# Mutating a minibinder against a LytR/CpsA/Psr C-terminal domain

This site poses a mixed chemical problem: small hydrophobic side chains on two helices lie beside acidic residues and exposed loop backbone. A binder must cover the nonpolar surface while satisfying the polar groups around it. The target was the LytR/CpsA/Psr regulator C-terminal domain-containing protein of Litorihabitans aurantiacus, possibly one domain of it.

Target sequence: MRVLNGASVQGLAGRVGEVVSGDGWTTVVPGNYTSPQPQVSTIFYNNEDLLDEAQALGALLGIEPITELADVPTITVVLRPDFQE

Starting minibinder, 92 residues: SRNLRFGMFFFNALKDLGVPLGKEGLRSLAKEGKKFRKIMKSSKSREEKLAKMKAIVAKDKELSKNRDLIFEALERGFDALEAADAAAAANN

A model of the two together, with the target as the first chain:
Amino acid sequence: MRVLNGASVQGLAGRVGEVVSGDGWTTVVPGNYTSPQPQVSTIFYNNEDLLDEAQALGALLGIEPITELADVPTITVVLRPDFQE
Amino acid sequence: SRNLRFGMFFFNALKDLGVPLGKEGLRSLAKEGKKFRKIMKSSKSREEKLAKMKAIVAKDKELSKNRDLIFEALERGFDALEAADAAAAANN
């Protein structure tokens, strides 16, 4: 899965990735998010079989938008300025 | 962040206690978890924070179905957070 920093907060994706890894999610890759949309923190998944996992991740992180998007390579957490650590 | 770590400890406690959360339970937990994060940011005592969180759980249609187990998970979340704080302080 990917955790992408779209909030301009130094090190945010790495810190969120560490918490998620500590809860048993594997292969967490932090990165930066440069697109203007979405403007709120959102979890993307690329097929129906991952919906339950994406919802559990939303419950862990307090992120409500869970959106299917075929173009993401894996479950992708986009962090925006609305996200509170 | 300590507030995210509380969320992790709480979620792990829910799993350890076997709380039966379906799709609707997970949605409710994401919604109420945002409120829990706000409460954690406050300067209130653990006891005041717990009371506020328990009240939120008791009023939520889905979470209240398992309120006693979720109350226990909240307590375990604070216990684990305090243990982590104590370990960090001992290393300084």

All structures and outcomes here were predicted computationally, without experimental confirmation. Each design was made from the current lead, initially the starting binder, and compared with it.

## L4R and F11I

On binder helix 1, Leu4 lay against target Val19, Phe83 and Glu85, and Phe11 against Ala56 and Leu60. Replacing both was predicted to be deleterious. No reliable binding mode emerged, perhaps because a charge and a smaller side chain suited these largely nonpolar patches poorly.

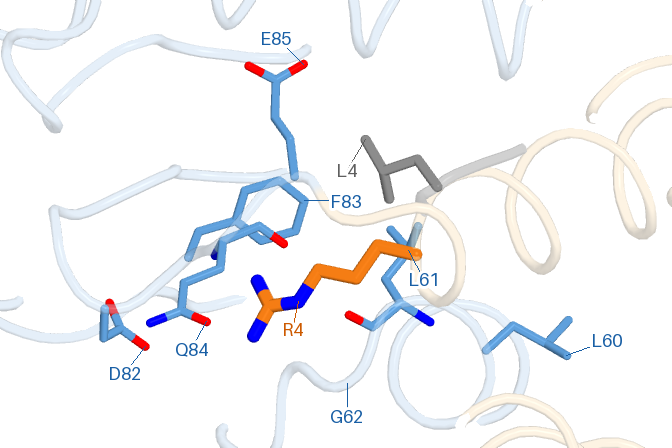
L4R near target Leu61, Phe83 and Glu85, with the old side chain gray, the new one orange and target residues blue. The close-ups each come from a single predicted structure, whose polar contacts are dashed; the description keeps to bonds found in a majority of the models.

## L29V and A30Q

On binder helix 2, Leu29 contacted target Ala59, while Ala30 grazed the stretch from Gly58 to Glu64. The prediction was strongly deleterious, and the complex could not be modelled confidently. Valine may have reached too little, or glutamine may have crowded the target.

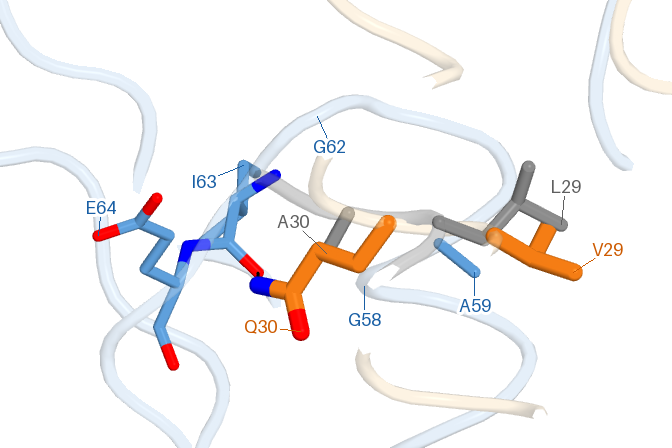
A30Q and L29V beside target Ala59, Gly62 and Glu64.

## K15V and R37K

Binder Lys15 brushed target Asp23, and binder Arg37 hydrogen-bonded to the backbone of Leu61 and Gln84. This pair was predicted to be highly deleterious, leaving the pose uncertain. Lysine keeps the charge but lacks the broad guanidinium group suited to bridging carbonyls, although K15V may also have mattered.

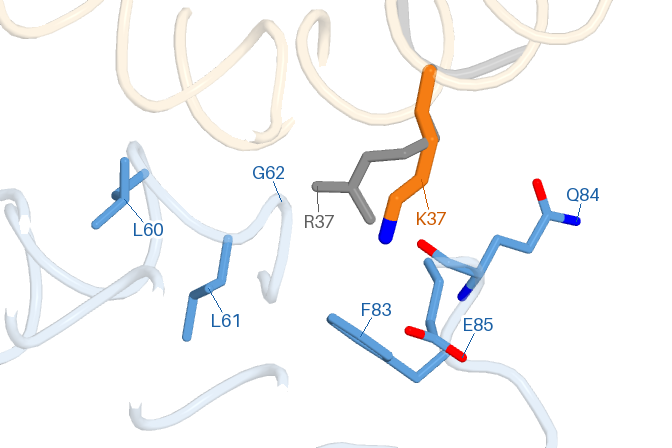
R37K near target Leu61 and Gln84, with the variant laid onto the earlier pose.

## N3R and L29R

Binder Asn3 hydrogen-bonded to the backbone of target Glu85, and binder Leu29 covered Ala59. Two arginines here were predicted to be deleterious. With no dependable pose the cause was unclear, but a charge over Ala59 would plausibly be costly.

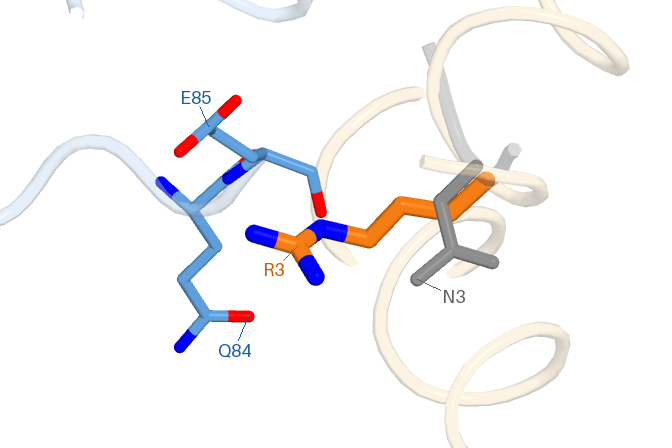
N3R near target Gln84 and Glu85, with the variant laid onto the earlier pose.

## K23Q and K34Q

Binder Lys23 skimmed target Leu51, Asp52 and Gln55, while binder Lys34 formed a salt bridge with Glu64. The mutations were predicted to be beneficial, and this design became the current lead. Gln23 packed against target Gln55, and Gln34 rested on Gly62 and hydrogen-bonded to its backbone. Binder Arg37 and Lys38 gained contacts with Glu85 and Gln84, respectively. A short backbone hydrogen bond may have positioned the helix better than an exposed salt bridge.

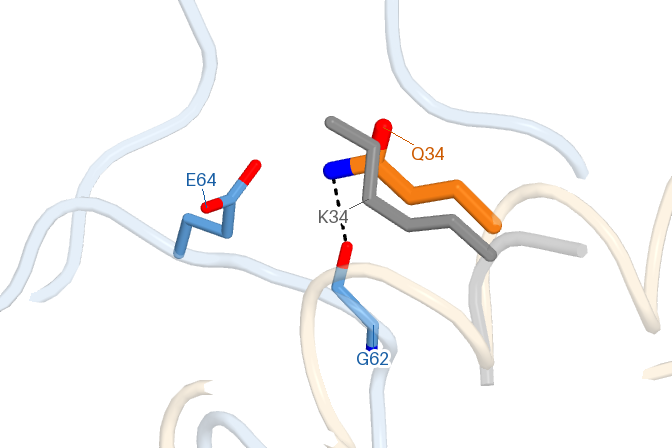
K34Q beside target Gly62 and Glu64.

## A30D and K38I

Binder Ala30 now sat against target Glu64, and binder Lys38 against Gln84. A strongly deleterious effect was predicted, with no trustworthy pose. Aspartate beside Glu64 could be repelled, though the effect of K38I could not be separated.

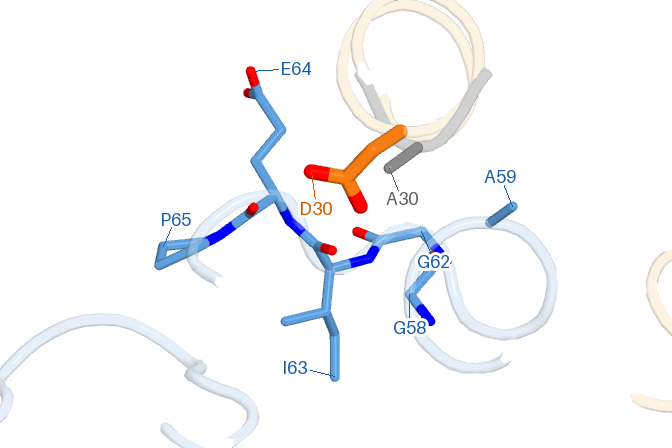
A30D near target Gly62 and Glu64, with the variant laid onto the earlier pose.

## L4M and Q23K

Binder Leu4 contacted target Val16 and Val19, and binder Gln23 contacted Gln55. The combination was predicted to be deleterious. Met4 additionally reached Phe83 and Glu85, but Lys23 only grazed the target. Binder Met8 lost Val19, while Arg37 left Glu85 and gained contacts at Leu60 and Leu61. The longer methionine may have disturbed neighbouring packing.

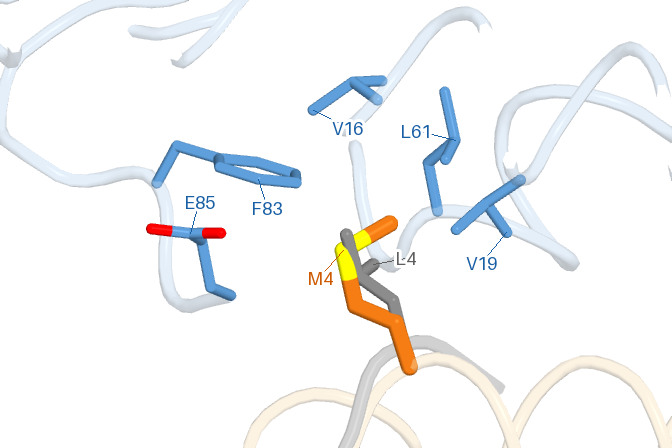
L4M among target Val16, Val19, Phe83 and Glu85.

## N12R and K31G

Binder Asn12 hydrogen-bonded to target Asp23, and binder Lys31 lay against Glu64. These mutations too were predicted to be deleterious. Arg12 formed a salt bridge with Asp23 and a hydrogen bond to the Gly22 backbone, but Gly31 nearly lost Glu64. That loss, and glycine's poor helix propensity, may have outweighed the new bonds.

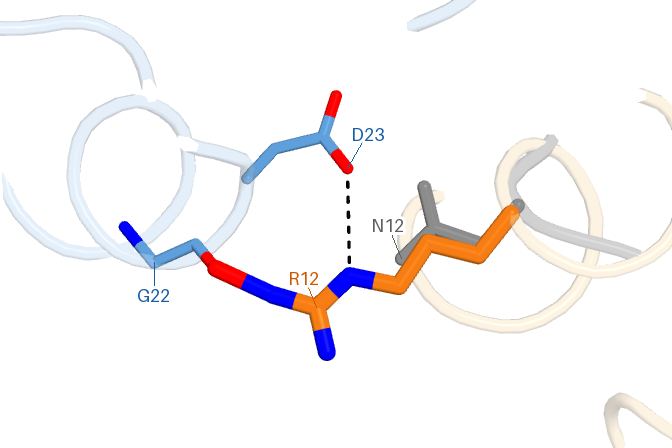
N12R beside target Gly22 and Asp23.

## Q23K and K41R

Binder Gln23 packed against target Gln55, whereas binder Lys41 scarcely reached Gln84 and Glu85. The pair was predicted to be strongly beneficial and became the current lead, retaining K34Q. Arg41 hydrogen-bonded to the backbone of both residues and to the Gln84 side chain, while binder Arg37 traded packing on Gln84 for Phe83. Since the restored Lys23 made little contact, arginine's hold on the target's C-terminal tail was the likelier cause.

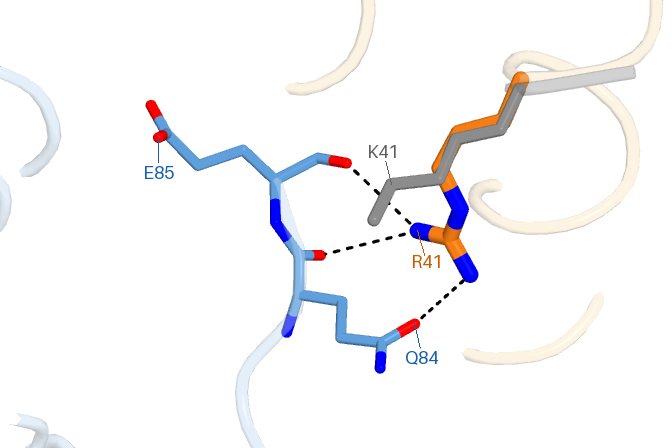
K41R beside target Gln84 and Glu85.

## L29I and N66H

Binder Leu29 covered target Ala59, and Asn66, on binder helix 4, had no persistent contact. A beneficial effect was predicted, so both mutations entered the current lead. Ile29 kept Ala59, binder Lys23 settled against Gln55, and His66 stayed out of contact. Isoleucine may have fitted better, but the contacts did not establish which mutation helped.

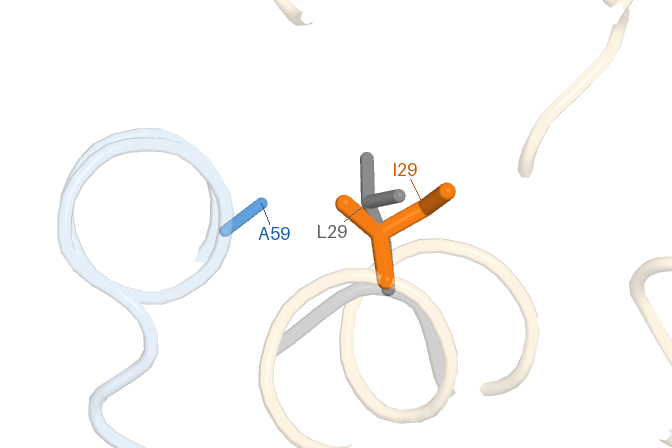
L29I beside target Ala59.

## R76K and A87E

Neither Arg76 nor Ala87, on binder helix 4, touched the target consistently. The mutations were predicted to be neutral and were not kept. Their replacements also stayed outside the interface, probably explaining the tolerance.

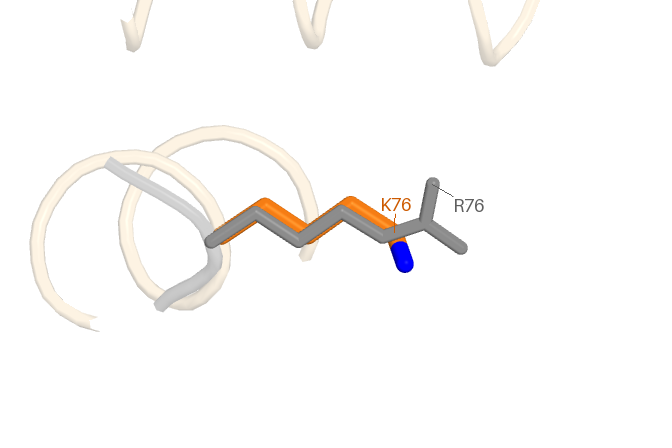
R76K, with no target residue near enough to draw.

## N12Q and L26M

Binder Asn12 bonded to target Asp23, and binder Leu26 lay across Gln55 and Ala59. The predicted effect was neutral, leaving the current lead in place. Gln12 bonded to the Gly22 backbone instead, and Met26 made only glancing contact. New packing of binder Leu4 on Glu85 and Met8 on Leu60 may have compensated.

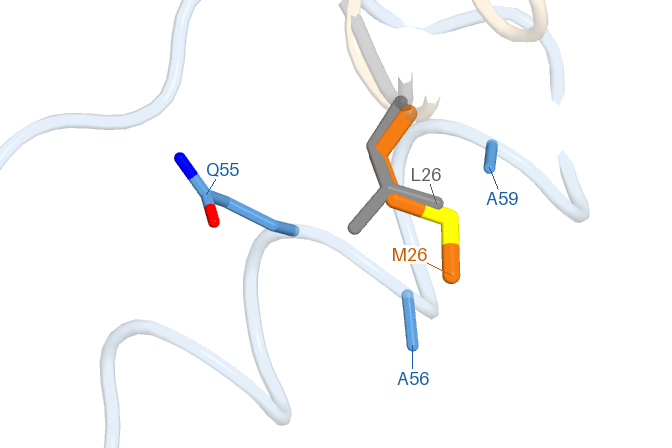
L26M near target Gln55, Ala56 and Ala59.

## G33A and Q34K

Binder Gly33 had no lasting contact, while binder Gln34 bonded to the target Gly62 backbone. Changing them was predicted to be severely deleterious. The binder shifted, with Ala33 against Ala59 and Leu60 and Lys34 disengaged. Lysine had bridged to Glu64 in the starting design, so the added methyl may have displaced the helix, compounding the lost hydrogen bond.

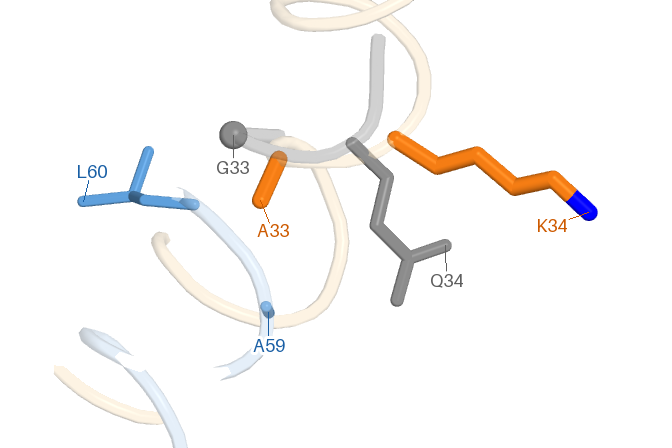
Q34K and G33A near target Ala59 and Leu60, with the old binder laid onto the new pose.

## K35N and A58E

Lys35 on binder helix 2 and Ala58 on helix 3 lacked stable target contacts. This design was predicted to be neutral and was not adopted. Neither new residue engaged the target, consistent with the unchanged outcome.

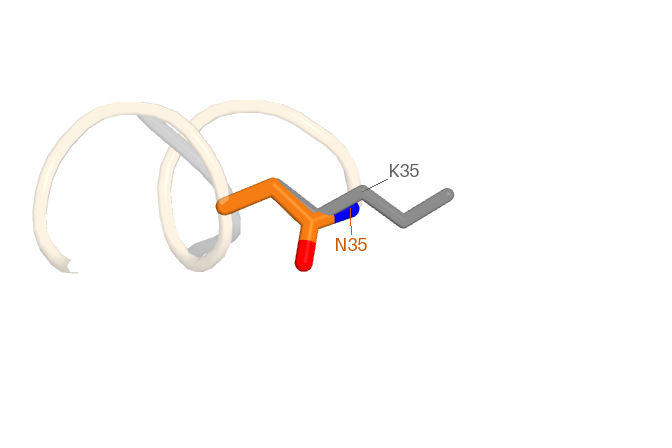
K35N, with no target residue within drawing range.

## N12A and Q34L

Binder Asn12 and Gln34 hydrogen-bonded to target Asp23 and the Gly62 backbone, respectively. Nonpolar replacements were predicted to be strongly deleterious. In an altered pose, Ala12 met Trp25, Leu34 grazed Ala59, and binder Ala30 and Lys31 lost Glu64. Removing both polar anchors probably let the binder slide.

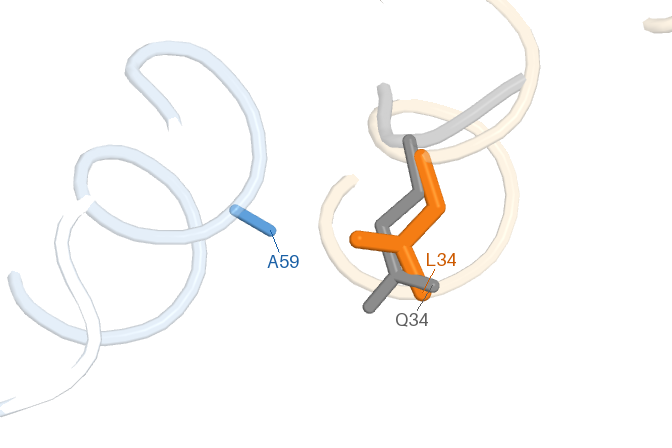
Q34L near target Ala59, with the old binder laid onto the new pose.

## L4Y and K15R

Binder Leu4 nestled among target Val16, Val19 and Phe83, and binder Lys15 brushed Asp23. The prediction was markedly deleterious. Tyr4 added Leu61 and Glu85, and Arg15 reached Val20, Trp25 and Thr26, but the binder moved and its Phe11 lost Ala56 and Ala59. The bulkier residues apparently gained contacts at the expense of the existing fit.

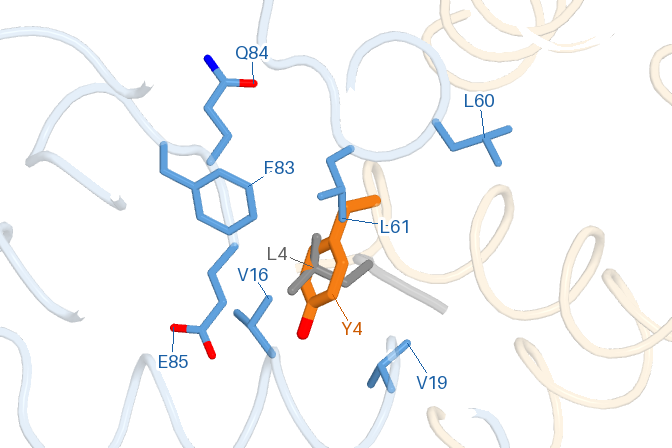
L4Y among target Val16, Val19, Leu61 and Phe83.

## R5H and A30Q

Binder Arg5 lightly touched target Glu18 and Val19, and binder Ala30 packed against Gly62 and Glu64. Together the mutations were predicted to be highly deleterious, and no confident complex resulted. This echoed the earlier A30Q design, suggesting limited room at that position, although neither isolated the mutation.

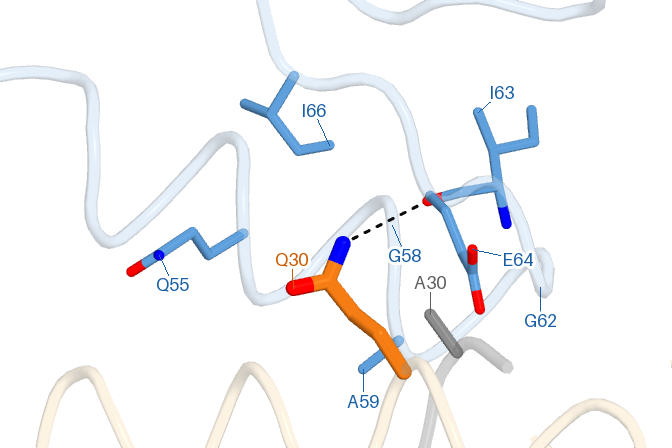
A30Q near target Ala59, Gly62 and Glu64.

## S1W and K31Y

Binder Ser1 hydrogen-bonded to target Glu85, and binder Lys31 contacted Glu64. The aromatic replacements were predicted to be strongly deleterious. Trp1 lay on target Arg15 and Glu18 instead, Tyr31 kept Glu64, and binder Arg41 lost its bond to the Gln84 backbone. A looser grip on the tail and the lost charge near Glu64 may both have contributed.

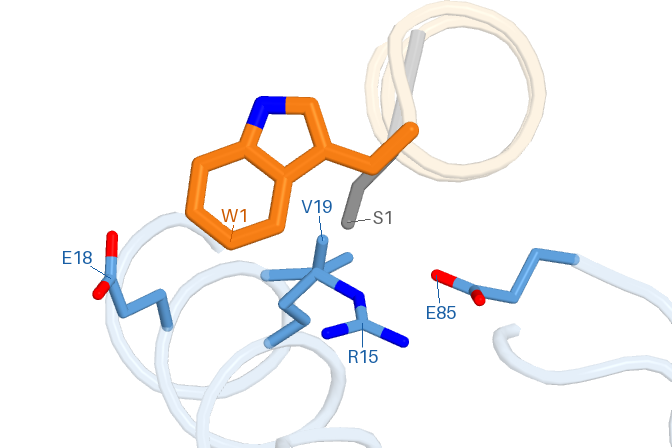
S1W with target Arg15, Glu18, Val19 and Glu85.

## The final design and what the predictions favor

The best design carried L29I, K34Q, K41R and N66H. It was predicted to be far better than the start, with a confidently modelled interface.

Final sequence: SRNLRFGMFFFNALKDLGVPLGKEGLRSIAKEGQKFRKIMRSSKSREEKLAKMKAIVAKDKELSKHRDLIFEALERGFDALEAADAAAAANN

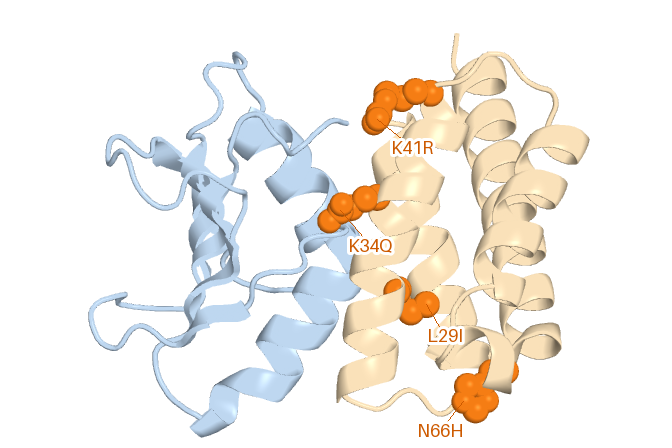
The final complex, with the target pale blue, the binder pale orange and side chains differing from the start as orange spheres.

Because mutations came in pairs, individual preferences remain inferences. The predictions favor a fitted hydrophobic center: binder Leu4 and Met8 around target Val19, Phe11 over Ala56, Ala59 and Leu60, and Leu26 and Ile29 on Ala59. Binder Ala30 and Gly33 appear best kept small.

Around this center, they favor hydrogen bonds to target backbone, from binder Gln34 to Gly62, Arg37 to Leu61 and Gln84, and Arg41 to Gln84 and Glu85. On the binder they also favor serine at position 1, an amide at 12 near target Asp23, and lysine at 31 beside target Glu64. They argue against charge in the nonpolar patches, longer or bulkier residues at binder position 4, an acid facing Glu64, and nonpolar replacements for the polar anchors. Extra contacts were no advantage when the binder shifted to make them.